# Shaping a minibinder against a Bacteroidota zinc ribbon protein

A phenylalanine sits on a loop of this target, just after a cysteine and two residues beyond a pair of glycines. Its ring marks one part of a site that also includes helices dotted with isoleucines and charged residues. The target is a C4-type zinc ribbon domain-containing protein from Bacteroidota, and the binder was a helical, 93-residue minibinder.

Target sequence: MATKTKAKASETTEKEVKAAEKEVKPTESKTKKTASISERVEALANLQRVDSEIDRIITIRGELPLEVEDLEASIEGLEKKLNRLNEELKETETEISNRKNEQKDAQTAIIAYKEKQNNVRNNREFESLSKEIEYQELEIQVHDKKIKEAKAQIEFKNQEIADVAATIEGRKADLATKKAELDNIIAETEAEEEKLRVKSDKARKKLDDHLQIAYDRLRKNAKNGLAVVPVDRDSCGGCFNRIPPQKQIDIEQEKKIIACENCGRILVPHHVMEEEK

Starting binder: SEIEEFEEELEELEEKLEAVMELYEEKKEENGDDDDDDEDKEDEEDIQEAKMYVREIRRLIRRGDEDDYKRIRWNLLILRFMLKKLRKKIKRR

Folding the sequences together gives this model.
């Protein structure tokens, strides 16, 4: 599948290049000046260089959300933790209230049992009421112990809530700082992109219509936007397939525009793709 | 200095690239022999592109030209994006 698609692209590119080569043989006296093959190769390389810089800017701007993704997720996780802690605190406060109410009921029962105990004549009934009073007194002790434990939990939980809340505020400040840094990158890239698009428009005007069509098609179809590439270590700089030595010599001579047989990208000498400085 | 900061960040990203390459080889072996070469070829191309960014960043750092500092920062940022995306893609396999 991929091999057939790449071979088809190479054939299409060669047809477009051949159409451009036919435009190189003019009788000049009454027509626009046409560029030599070497001039066309340089124009293609320059256009690719400018457009690749634009691609870098677009990539930076499109990926900026990834810079804050982990911090945003961390804040969300901490906020969920804070919500859980607040719910647990509320549950513990409810437990304390319920146990205090049960203690009040037990105290009321003890008062009632002591009143009954004063009026009975039967030793068996007196002892039964004494056991009921003892049971209620033990229940009050259990509730006292559990209330004390719950109050200690509340104190510990309030400290944990404060710590998590402080961490959230710190992470939100870090997020705000990071977003401000990214906004500066956006502003810098917008200014640079404007300059580059002017340069790209100028470089496009140096190409005839056939080369523009080939270039645009290759740019659109390539994942990395590289329509024009050098030979790199005996290979296509775009797909990395090896290029025969004689074809490398032909590329260096700049007597015709040569496409990669595997991917269809336009192959240029390394020196025309080099940046000054 | 900024150059020292760039060098430190590049070293960090080189370590991440090595980790991605190790993960790639692990997943290639786990998925068995000879089955899905298209995904392996795509990942190999992405790894080679990341290596190209490493080489370009190192070249610019060695030059030490202050006019290149913005380009170094942008290339470091792009390399970080590439490695993050590639790691996630390979893990999902």
């Amino acid at each position: 599948m991929a091999t057939k698609t790449k071979a088809k692209a190479s054939e299409t590119t060669e047809k477009e290049v051949k159409a451009a080569e036919k435009e190189v043989k003019p009788t000049e006296s009454k027509t626009k000046k046409t560029a030599s093959i070497s001039e066309r190769v340089e124009a293609l390389a320059n256009l690719q260089r400018v457009d690749s810089e634009i691609d870098r800017i677009i990539t930076i701007r499109g990926e900026l959300p990834l810079e804050v993704e982990d911090l945003e997720a961390s804040i969300e996780g901490l906020e969920k933790k804070l919500n859980r802690l607040n719910e647990e605190l509320k549950e513990t406060e409810t437990e304390i209230s319920n146990r205090k109410n049960e203690q009040k009921d037990a105290q009321t029962a003890i008062i009632a049992y002591k009143e009954k105990q004063n009026n009975v004549r039967n030793n068996r009934e007196f002892e039964s009421l004494s056991k009921e009073i003892e049971y209620q007194e033990l229940e009050i002790q259990v509730h006292d112990k559990k209330i004390k434990e719950a109050k200690a939990q509340i104190e510990f939980k309030n400290q944990e809530i404060a710590d998590v809340a402080a961490t959230i505020e710190g992470r939100k400040a870090d997020l705000a700082t990071k977003k401000a840094e990214l906004d500066n990158i956006i502003a810098e890239t917008e200014a640079e992109e404007e300059k580059l698009r002017v340069k790209s428009d100028k470089a496009r005007k140096k190409l005839d219509d056939h080369l523009q069509i080939a270039y645009d098609r290759l740019r659109k179809n390539a994942k990395n936007g590289l329509a024009v590439v050098p030979v790199d270590r005996d290979s296509c700089g775009g797909c990395f397939n090896r290029i025969p030595p004689q074809k490398q010599i032909d590329i260096e001579q700049e007597k015709k525009i040569i496409a990669c047989e595997n991917c269809g990208r336009i192959l240029v000498p390394h020196h025309v793709m080099e940046e000054e400085k | 200095s900024e150059i020292e900061e760039f060098e430190e960040e590049l070293e960090e990203l080189e370590e991440k690239l090595e980790a991605v390459m190790e993960l790639y080889e692990e997943k290639k072996e786990e998925n068995g022999d000879d089955d899905d070469d298209d995904e392996d070829k795509e990942d190999e191309e992405d790894i080679q592109e990341a290596k190209m960014y490493v080489r370009e960043i190192r070249r610019l750092i060695r030059r030490g030209d202050e006019d290149d500092y913005k380009r170094i920062r942008w290339n470091l940022l792009i390399l970080r994006f590439m490695l993050k995306k590639l790691r996630k893609k390979i893990k999902r396999r």

All the structures and effects described here were computed, and none was measured. Each variant was built on the best design so far, the reference, and compared with it. Mutations always belong to the binder, and the residues they contact belong to the target.

At the start, the binder's second helix met the target's Phe240 loop, while its third lay along the target's Arg56, Ile60 and Glu63.

## 1. Positions 71, 73 and 75

With lysine in place of both Arg71 and Arg73, and histidine in place of Asn75, predicted affinity decreased. Arg71 had formed salt bridges with the target's Glu53 and Glu275, Asn75 had grazed Arg56, and Arg73 had no steady partner. The variant could not be placed reliably, so its contacts offered no explanation.

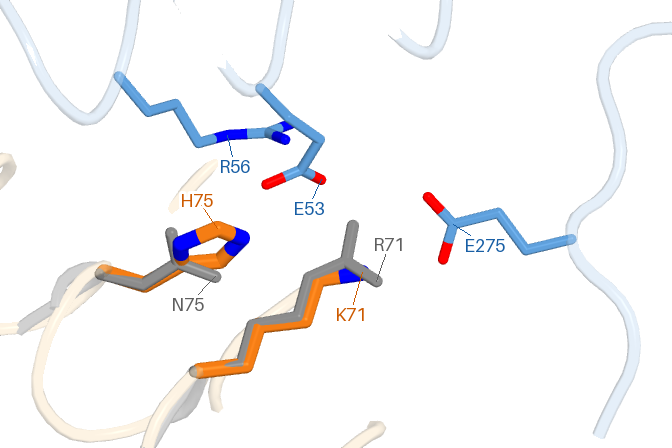
Lysine at binder position 71 and histidine at 75, laid onto the reference pose near target Glu53, Arg56 and Glu275, with old side chains gray, new ones orange and target residues blue. The close-ups each come from a single predicted structure, whose polar contacts are dashed; some don't hold up in repeat predictions, and the text doesn't count them.

## 2. Positions 71 and 74

Lysine in place of Arg71, with isoleucine in place of Trp74, scored below the reference. The large tryptophan ring had covered the target's Ile57, Ile60, Thr189 and Glu192. The new binding mode was too uncertain to show what either replacement did.

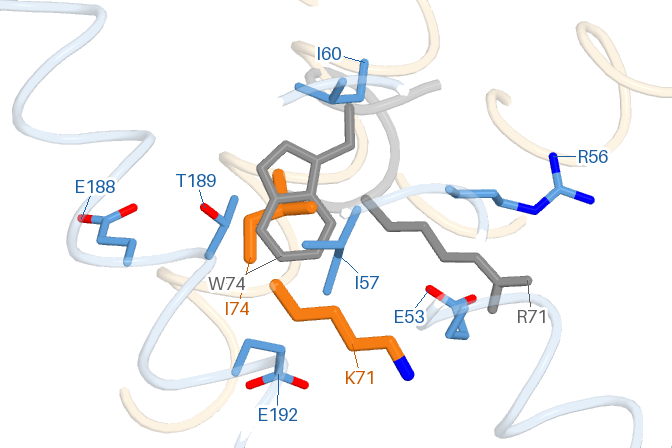
Isoleucine at binder position 74 and lysine at 71, with target Glu53, Arg56, Ile57 and Ile60.

## 3. Positions 49 and 81

Glutamine in place of Glu49 and tyrosine in place of Phe81 came out behind in the prediction. Glu49 had only brushed the target's Asn224, while Phe81 had rested against Glu63 and Glu67. Both changes were chemically modest, but no dependable pose emerged to explain the loss.

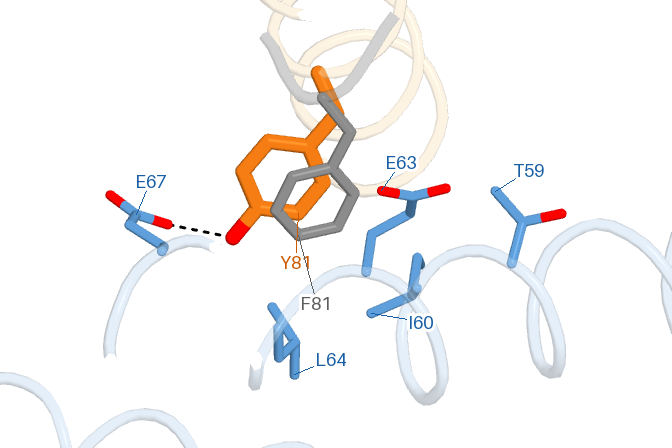
Tyrosine at binder position 81, with target Glu63, Leu64 and Glu67.

## 4. Positions 20, 53 and 81

Isoleucine in place of Val20, glutamate in place of Tyr53 and tyrosine in place of Phe81 were predicted to stabilize the complex. Tyr53 had scarcely reached the target's Arg56, whereas glutamate brought a complementary charge and formed a salt bridge. Tyr81 stayed against Glu63 and added a hydrogen bond to its backbone. Position 20 made no steady target contact, but elsewhere the binder's Glu45 settled against Cys239. The new polar pairings plausibly helped, and this variant became the reference.

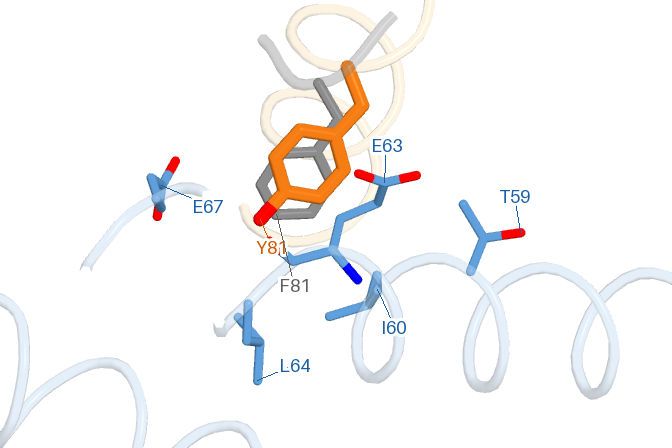
Tyrosine at binder position 81, with target Ile60, Glu63 and Glu67.

## 5. Positions 53 and 84

Tyrosine in place of both Glu53 and Lys84 was predicted to be severely damaging. These binder residues had formed salt bridges with the target's Arg56 and Asp70, respectively, which neutral rings cannot do. Losing that charge pairing was a likely cause, though the variant had no trustworthy pose to support the idea.

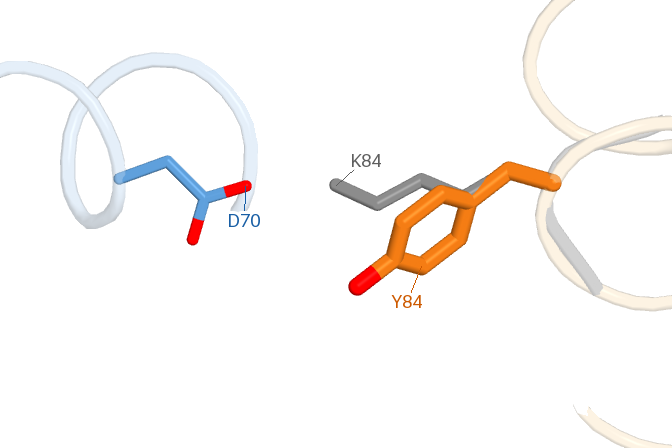
Tyrosine at binder position 84, laid onto the reference pose beside target Asp70.

## 6. Positions 78 and 80

Predicted affinity increased greatly with threonine in place of Ile78 and tyrosine in place of Arg80. The smaller, more polar threonine stayed against the target's Arg56 but gave up Ile60. Arg80 had hardly met Glu67, while tyrosine hydrogen-bonded to it.

Elsewhere, the binder's Met52 gained contact with Asp232 and Gly237, Arg73 paired with Glu188, and Tyr81 lost its backbone hydrogen bond. Changes on both helices suggested a better overall fit, which could not be credited to either mutation alone. Both were carried into the new reference.

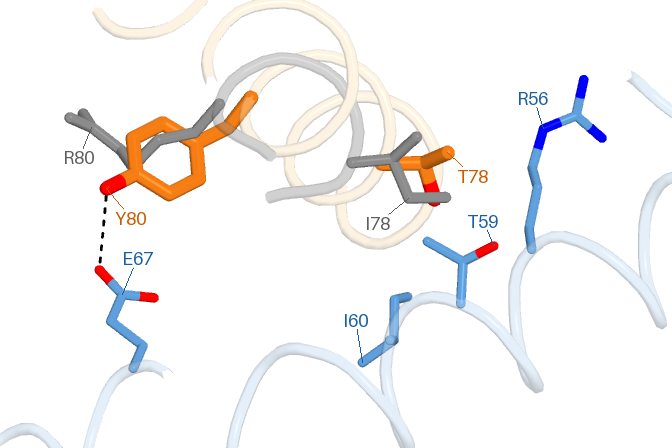
Threonine at binder position 78 and tyrosine at 80, with target Arg56, Ile60 and Glu67.

## 7. Positions 71, 80 and 85

Methionine in place of Arg71, lysine in place of Tyr80 and glycine in place of Lys85 were predicted to destabilize the complex. Met71 kept only a faint contact with the target's Glu53, and Gly85 lost Glu63 altogether, removing salt bridges at both spots. Lys80 paired with Glu67 but sat near the like-charged Lys178. Glycine also tends to loosen helices, so any of the changes could have contributed.

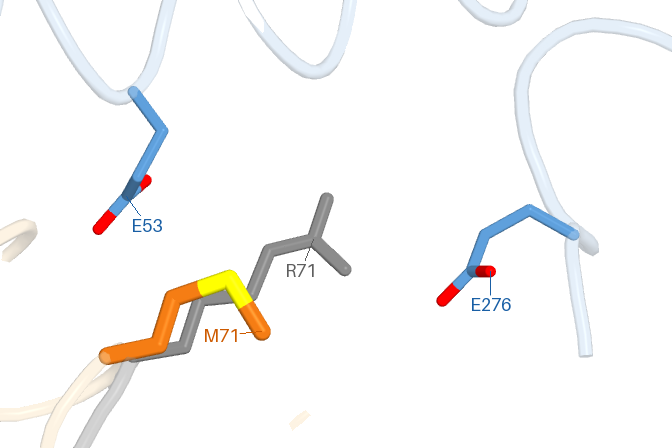
Methionine at binder position 71, with target Glu53 and Glu276.

## 8. Positions 45, 73 and 80

A variant with valine in place of Glu45, tyrosine in place of Arg73 and lysine in place of Tyr80 scored below the reference. Val45 still touched the target's Cys239 and Phe240 but lost the salt bridge to Lys6. Tyr73 traded a salt bridge with Glu188 for a hydrogen bond to Glu181. Lys80 again paired with Glu67 close to Lys178, a possible source of repulsion. The binder's Trp74 also slipped off Glu188, and Thr78 off Arg56.

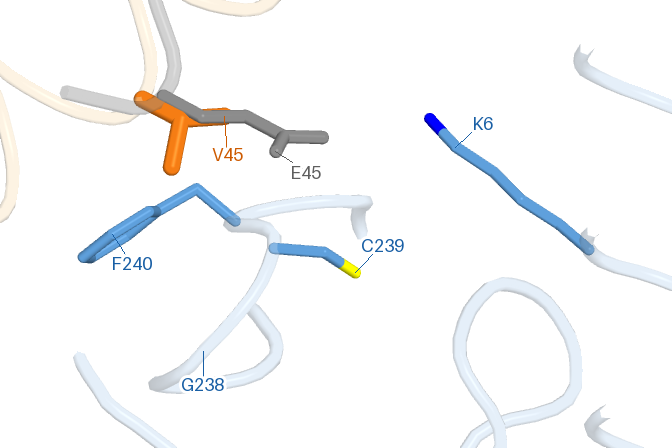
Valine at binder position 45, with target Lys6, Cys239 and Phe240.

## 9. Positions 49, 74 and 75

Glutamine in place of Glu49, isoleucine in place of Trp74 and histidine in place of Asn75 came out ahead in the prediction. Gln49 stayed against the target's Phe240 and moved its hydrogen bond from Asn224 to the Gly237 backbone. Ile74 exchanged tryptophan's broad footprint for a compact one on Arg56 and Ile60. His75 lay against Arg56 and Glu53, hydrogen-bonding to the glutamate where Asn75 had bonded to the arginine.

The binder's Met52 also reached Pro230 and Lys84 paired with Glu67, while Arg73 let go of Glu188. This became the reference. Each of its mutations had appeared earlier in a losing variant, suggesting that their value depended on the surrounding sequence.

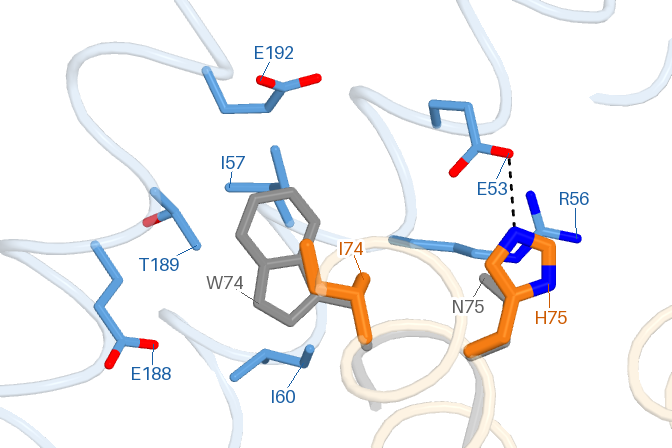
Isoleucine at binder position 74 and histidine at 75, with target Glu53, Arg56 and Ile60.

## 10. Positions 24, 40 and 71

Phenylalanine in place of Tyr24, leucine in place of Asp40 and lysine in place of Arg71 left predicted affinity about the same. Positions 24 and 40 had no steady target contacts before or after. Lys71 remained against the target's Glu53 and paired with Glu275 instead of Glu53 and Glu276, perhaps a fair exchange in this acidic patch. The reference stayed.

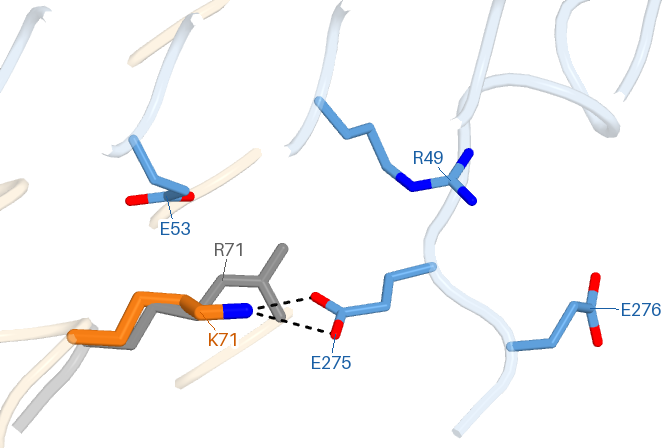
Lysine at binder position 71, with target Glu53, Glu275 and Glu276.

## 11. Positions 42 and 71

Serine in place of Glu42, with lysine in place of Arg71, was predicted to be tolerated, without a gain. Serine turned a salt bridge with the target's Lys223 into a hydrogen bond, and Lys71 kept the bridge to Glu53 but lost Glu276. Neither surrendered charge pair appeared essential.

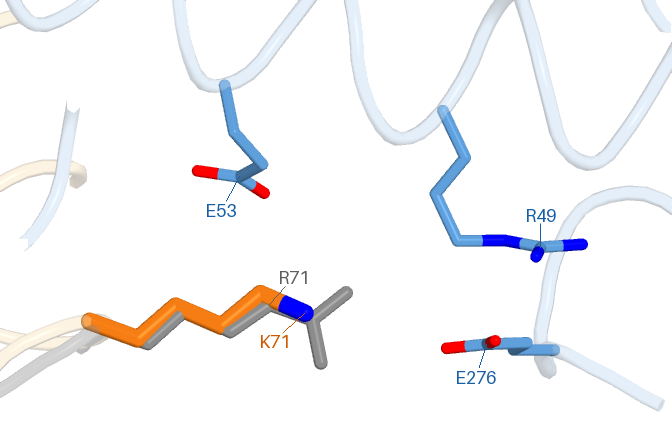
Lysine at binder position 71, with target Arg49, Glu53 and Glu276.

## 12. Positions 71, 73 and 93

Lysine in place of both Arg71 and Arg73, plus glutamine in place of Arg93, scored about level with the reference. Lys71 reproduced arginine's salt bridges to the target's Glu53 and Glu276, and the other positions had no steady partners. On this reference, either positive side chain seemed to serve at 71.

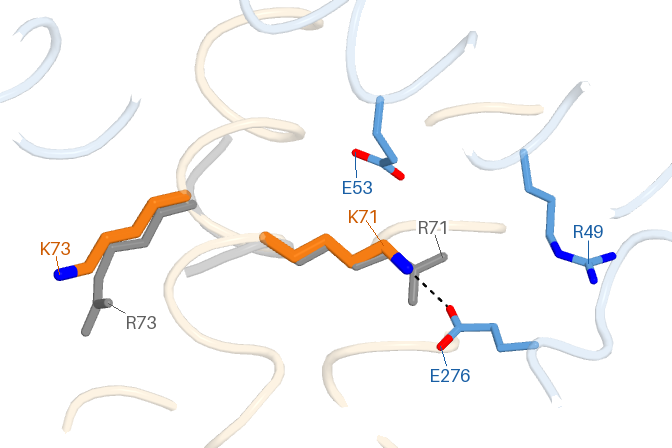
Lysines at binder positions 71 and 73, with target Arg49, Glu53 and Glu276.

## 13. Positions 42, 48 and 85

The prediction changed little with serine in place of Glu42, arginine in place of Gln48 and histidine in place of Lys85. Ser42 hydrogen-bonded to the target's Lys223, and His85 to Glu63, each replacing a salt bridge. Arg48 lay against Phe240 as glutamine had, and the binder's Arg63 gained a bridge to Glu276. Keeping the same partners may explain the tie, and nothing was carried forward.

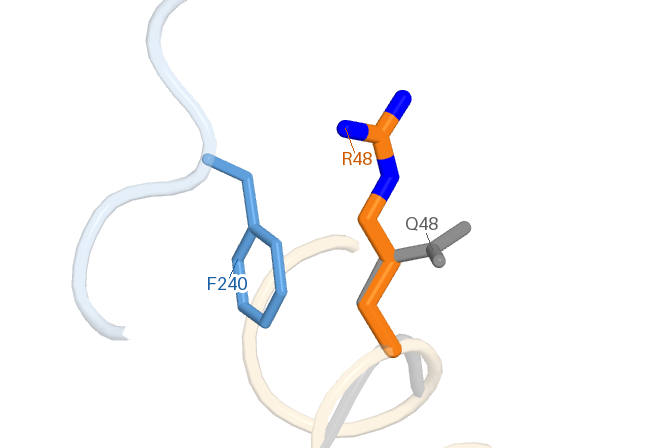
Arginine at binder position 48, with target Phe240.

## 14. Positions 48, 55 and 78

Phenylalanine in place of Gln48 and valine in place of both Arg55 and Thr78 scored far below the reference. Arg55 had lain along the target's Arg233, despite their like charges, and formed a salt bridge with Asp232. The short valine did neither. Phe48 kept contact with Phe240, and Val78 added Ile60 to its contact with Arg56. However, the pose shifted: the binder's Glu45 left Cys239, and Gln49 lost Gly237 and Phe240. The extra hydrophobicity apparently could not offset a looser hold on the loop.

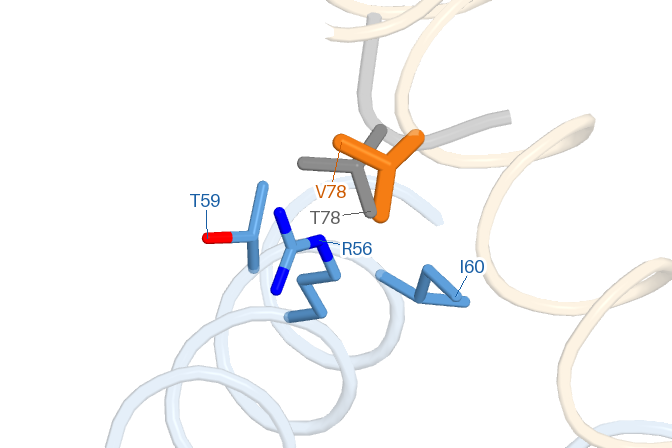
Valine at binder position 78, with target Arg56, Thr59 and Ile60.

## 15. Positions 52 and 85

Tryptophan in place of Met52 and arginine in place of Lys85 decreased predicted affinity. Methionine had nestled among the target's Pro230, Asp232, Gly237 and Phe240, whereas tryptophan merely skimmed Arg56, Pro230 and Asp232. The binder's Gln49 lost its loop contacts, and Arg71 no longer lay against the target's Glu53. Since Arg85 preserved the salt bridge to Glu63, the bulky, rigid ring was the likelier cause.

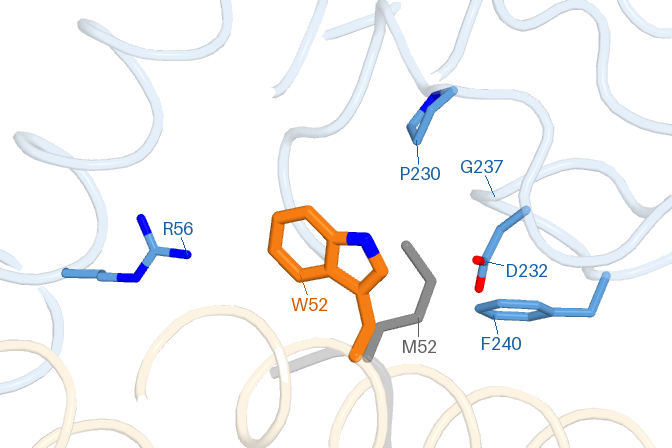
Tryptophan at binder position 52, with target Arg56, Pro230, Asp232, Gly237 and Phe240.

## 16. Positions 55, 59 and 81

Alanine in place of Arg55, with histidine in place of both Arg59 and Tyr81, was predicted to be damaging. Ala55 lost the target's Asp232 and Arg233. His59 exchanged contact with Glu274 for a hydrogen bond to the Glu275 backbone. His81 still touched Glu63 and Glu67 but lost Leu64 and the hydrogen bond to Glu67. New contacts from the binder's Gln48, Arg63 and Arg71 apparently did not compensate.

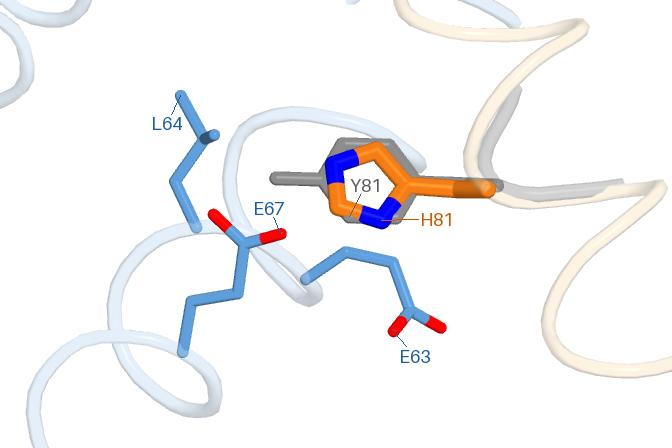
Histidine at binder position 81, with target Glu63, Leu64 and Glu67.

## The best design

Variant 9 finished as the best design, with a confidently predicted interface that scored far above the start. It carried Ile20, Gln49, Glu53, Ile74, His75, Thr78, Tyr80 and Tyr81.

Final binder: SEIEEFEEELEELEEKLEAIMELYEEKKEENGDDDDDDEDKEDEEDIQQAKMEVREIRRLIRRGDEDDYKRIRIHLLTLYYMLKKLRKKIKRR

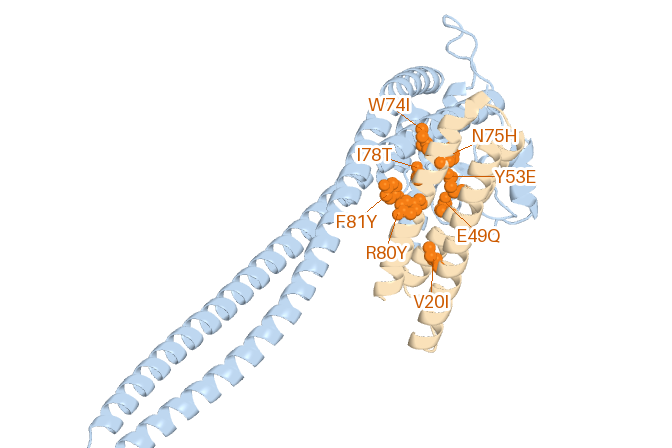
The whole final complex, with the target pale blue, the binder pale orange and side chains that differ from the start shown as orange spheres.

## What the predictions favor

Because the mutations came in groups, these preferences are inferences. At the target's Phe240 loop, the predictions favor a flexible methionine at binder position 52, an acid at 45 facing Lys6, glutamine at 49 for the Gly237 backbone, and arginine at 55 for Asp232.

Around the target's Arg56 and Ile60, they favor glutamate at binder position 53, histidine at 75, and the compact set of Ile74, Leu77 and Thr78. The target's glutamates suit arginine or lysine at binder position 71, tyrosine at 81, lysine at 84, and a positive or hydrogen-bonding side chain at 85. Tyrosine at 80 belonged to the largest predicted gain, although it was not among the final contacts. Positions 42 and 48 accepted other polar residues.

The changes to avoid, on this evidence, are a bulky ring at 52, a short side chain at 55, lysine at 80 near the target's Lys178, and nonpolar or aromatic replacements for the charges at 45, 53, 71 and 84.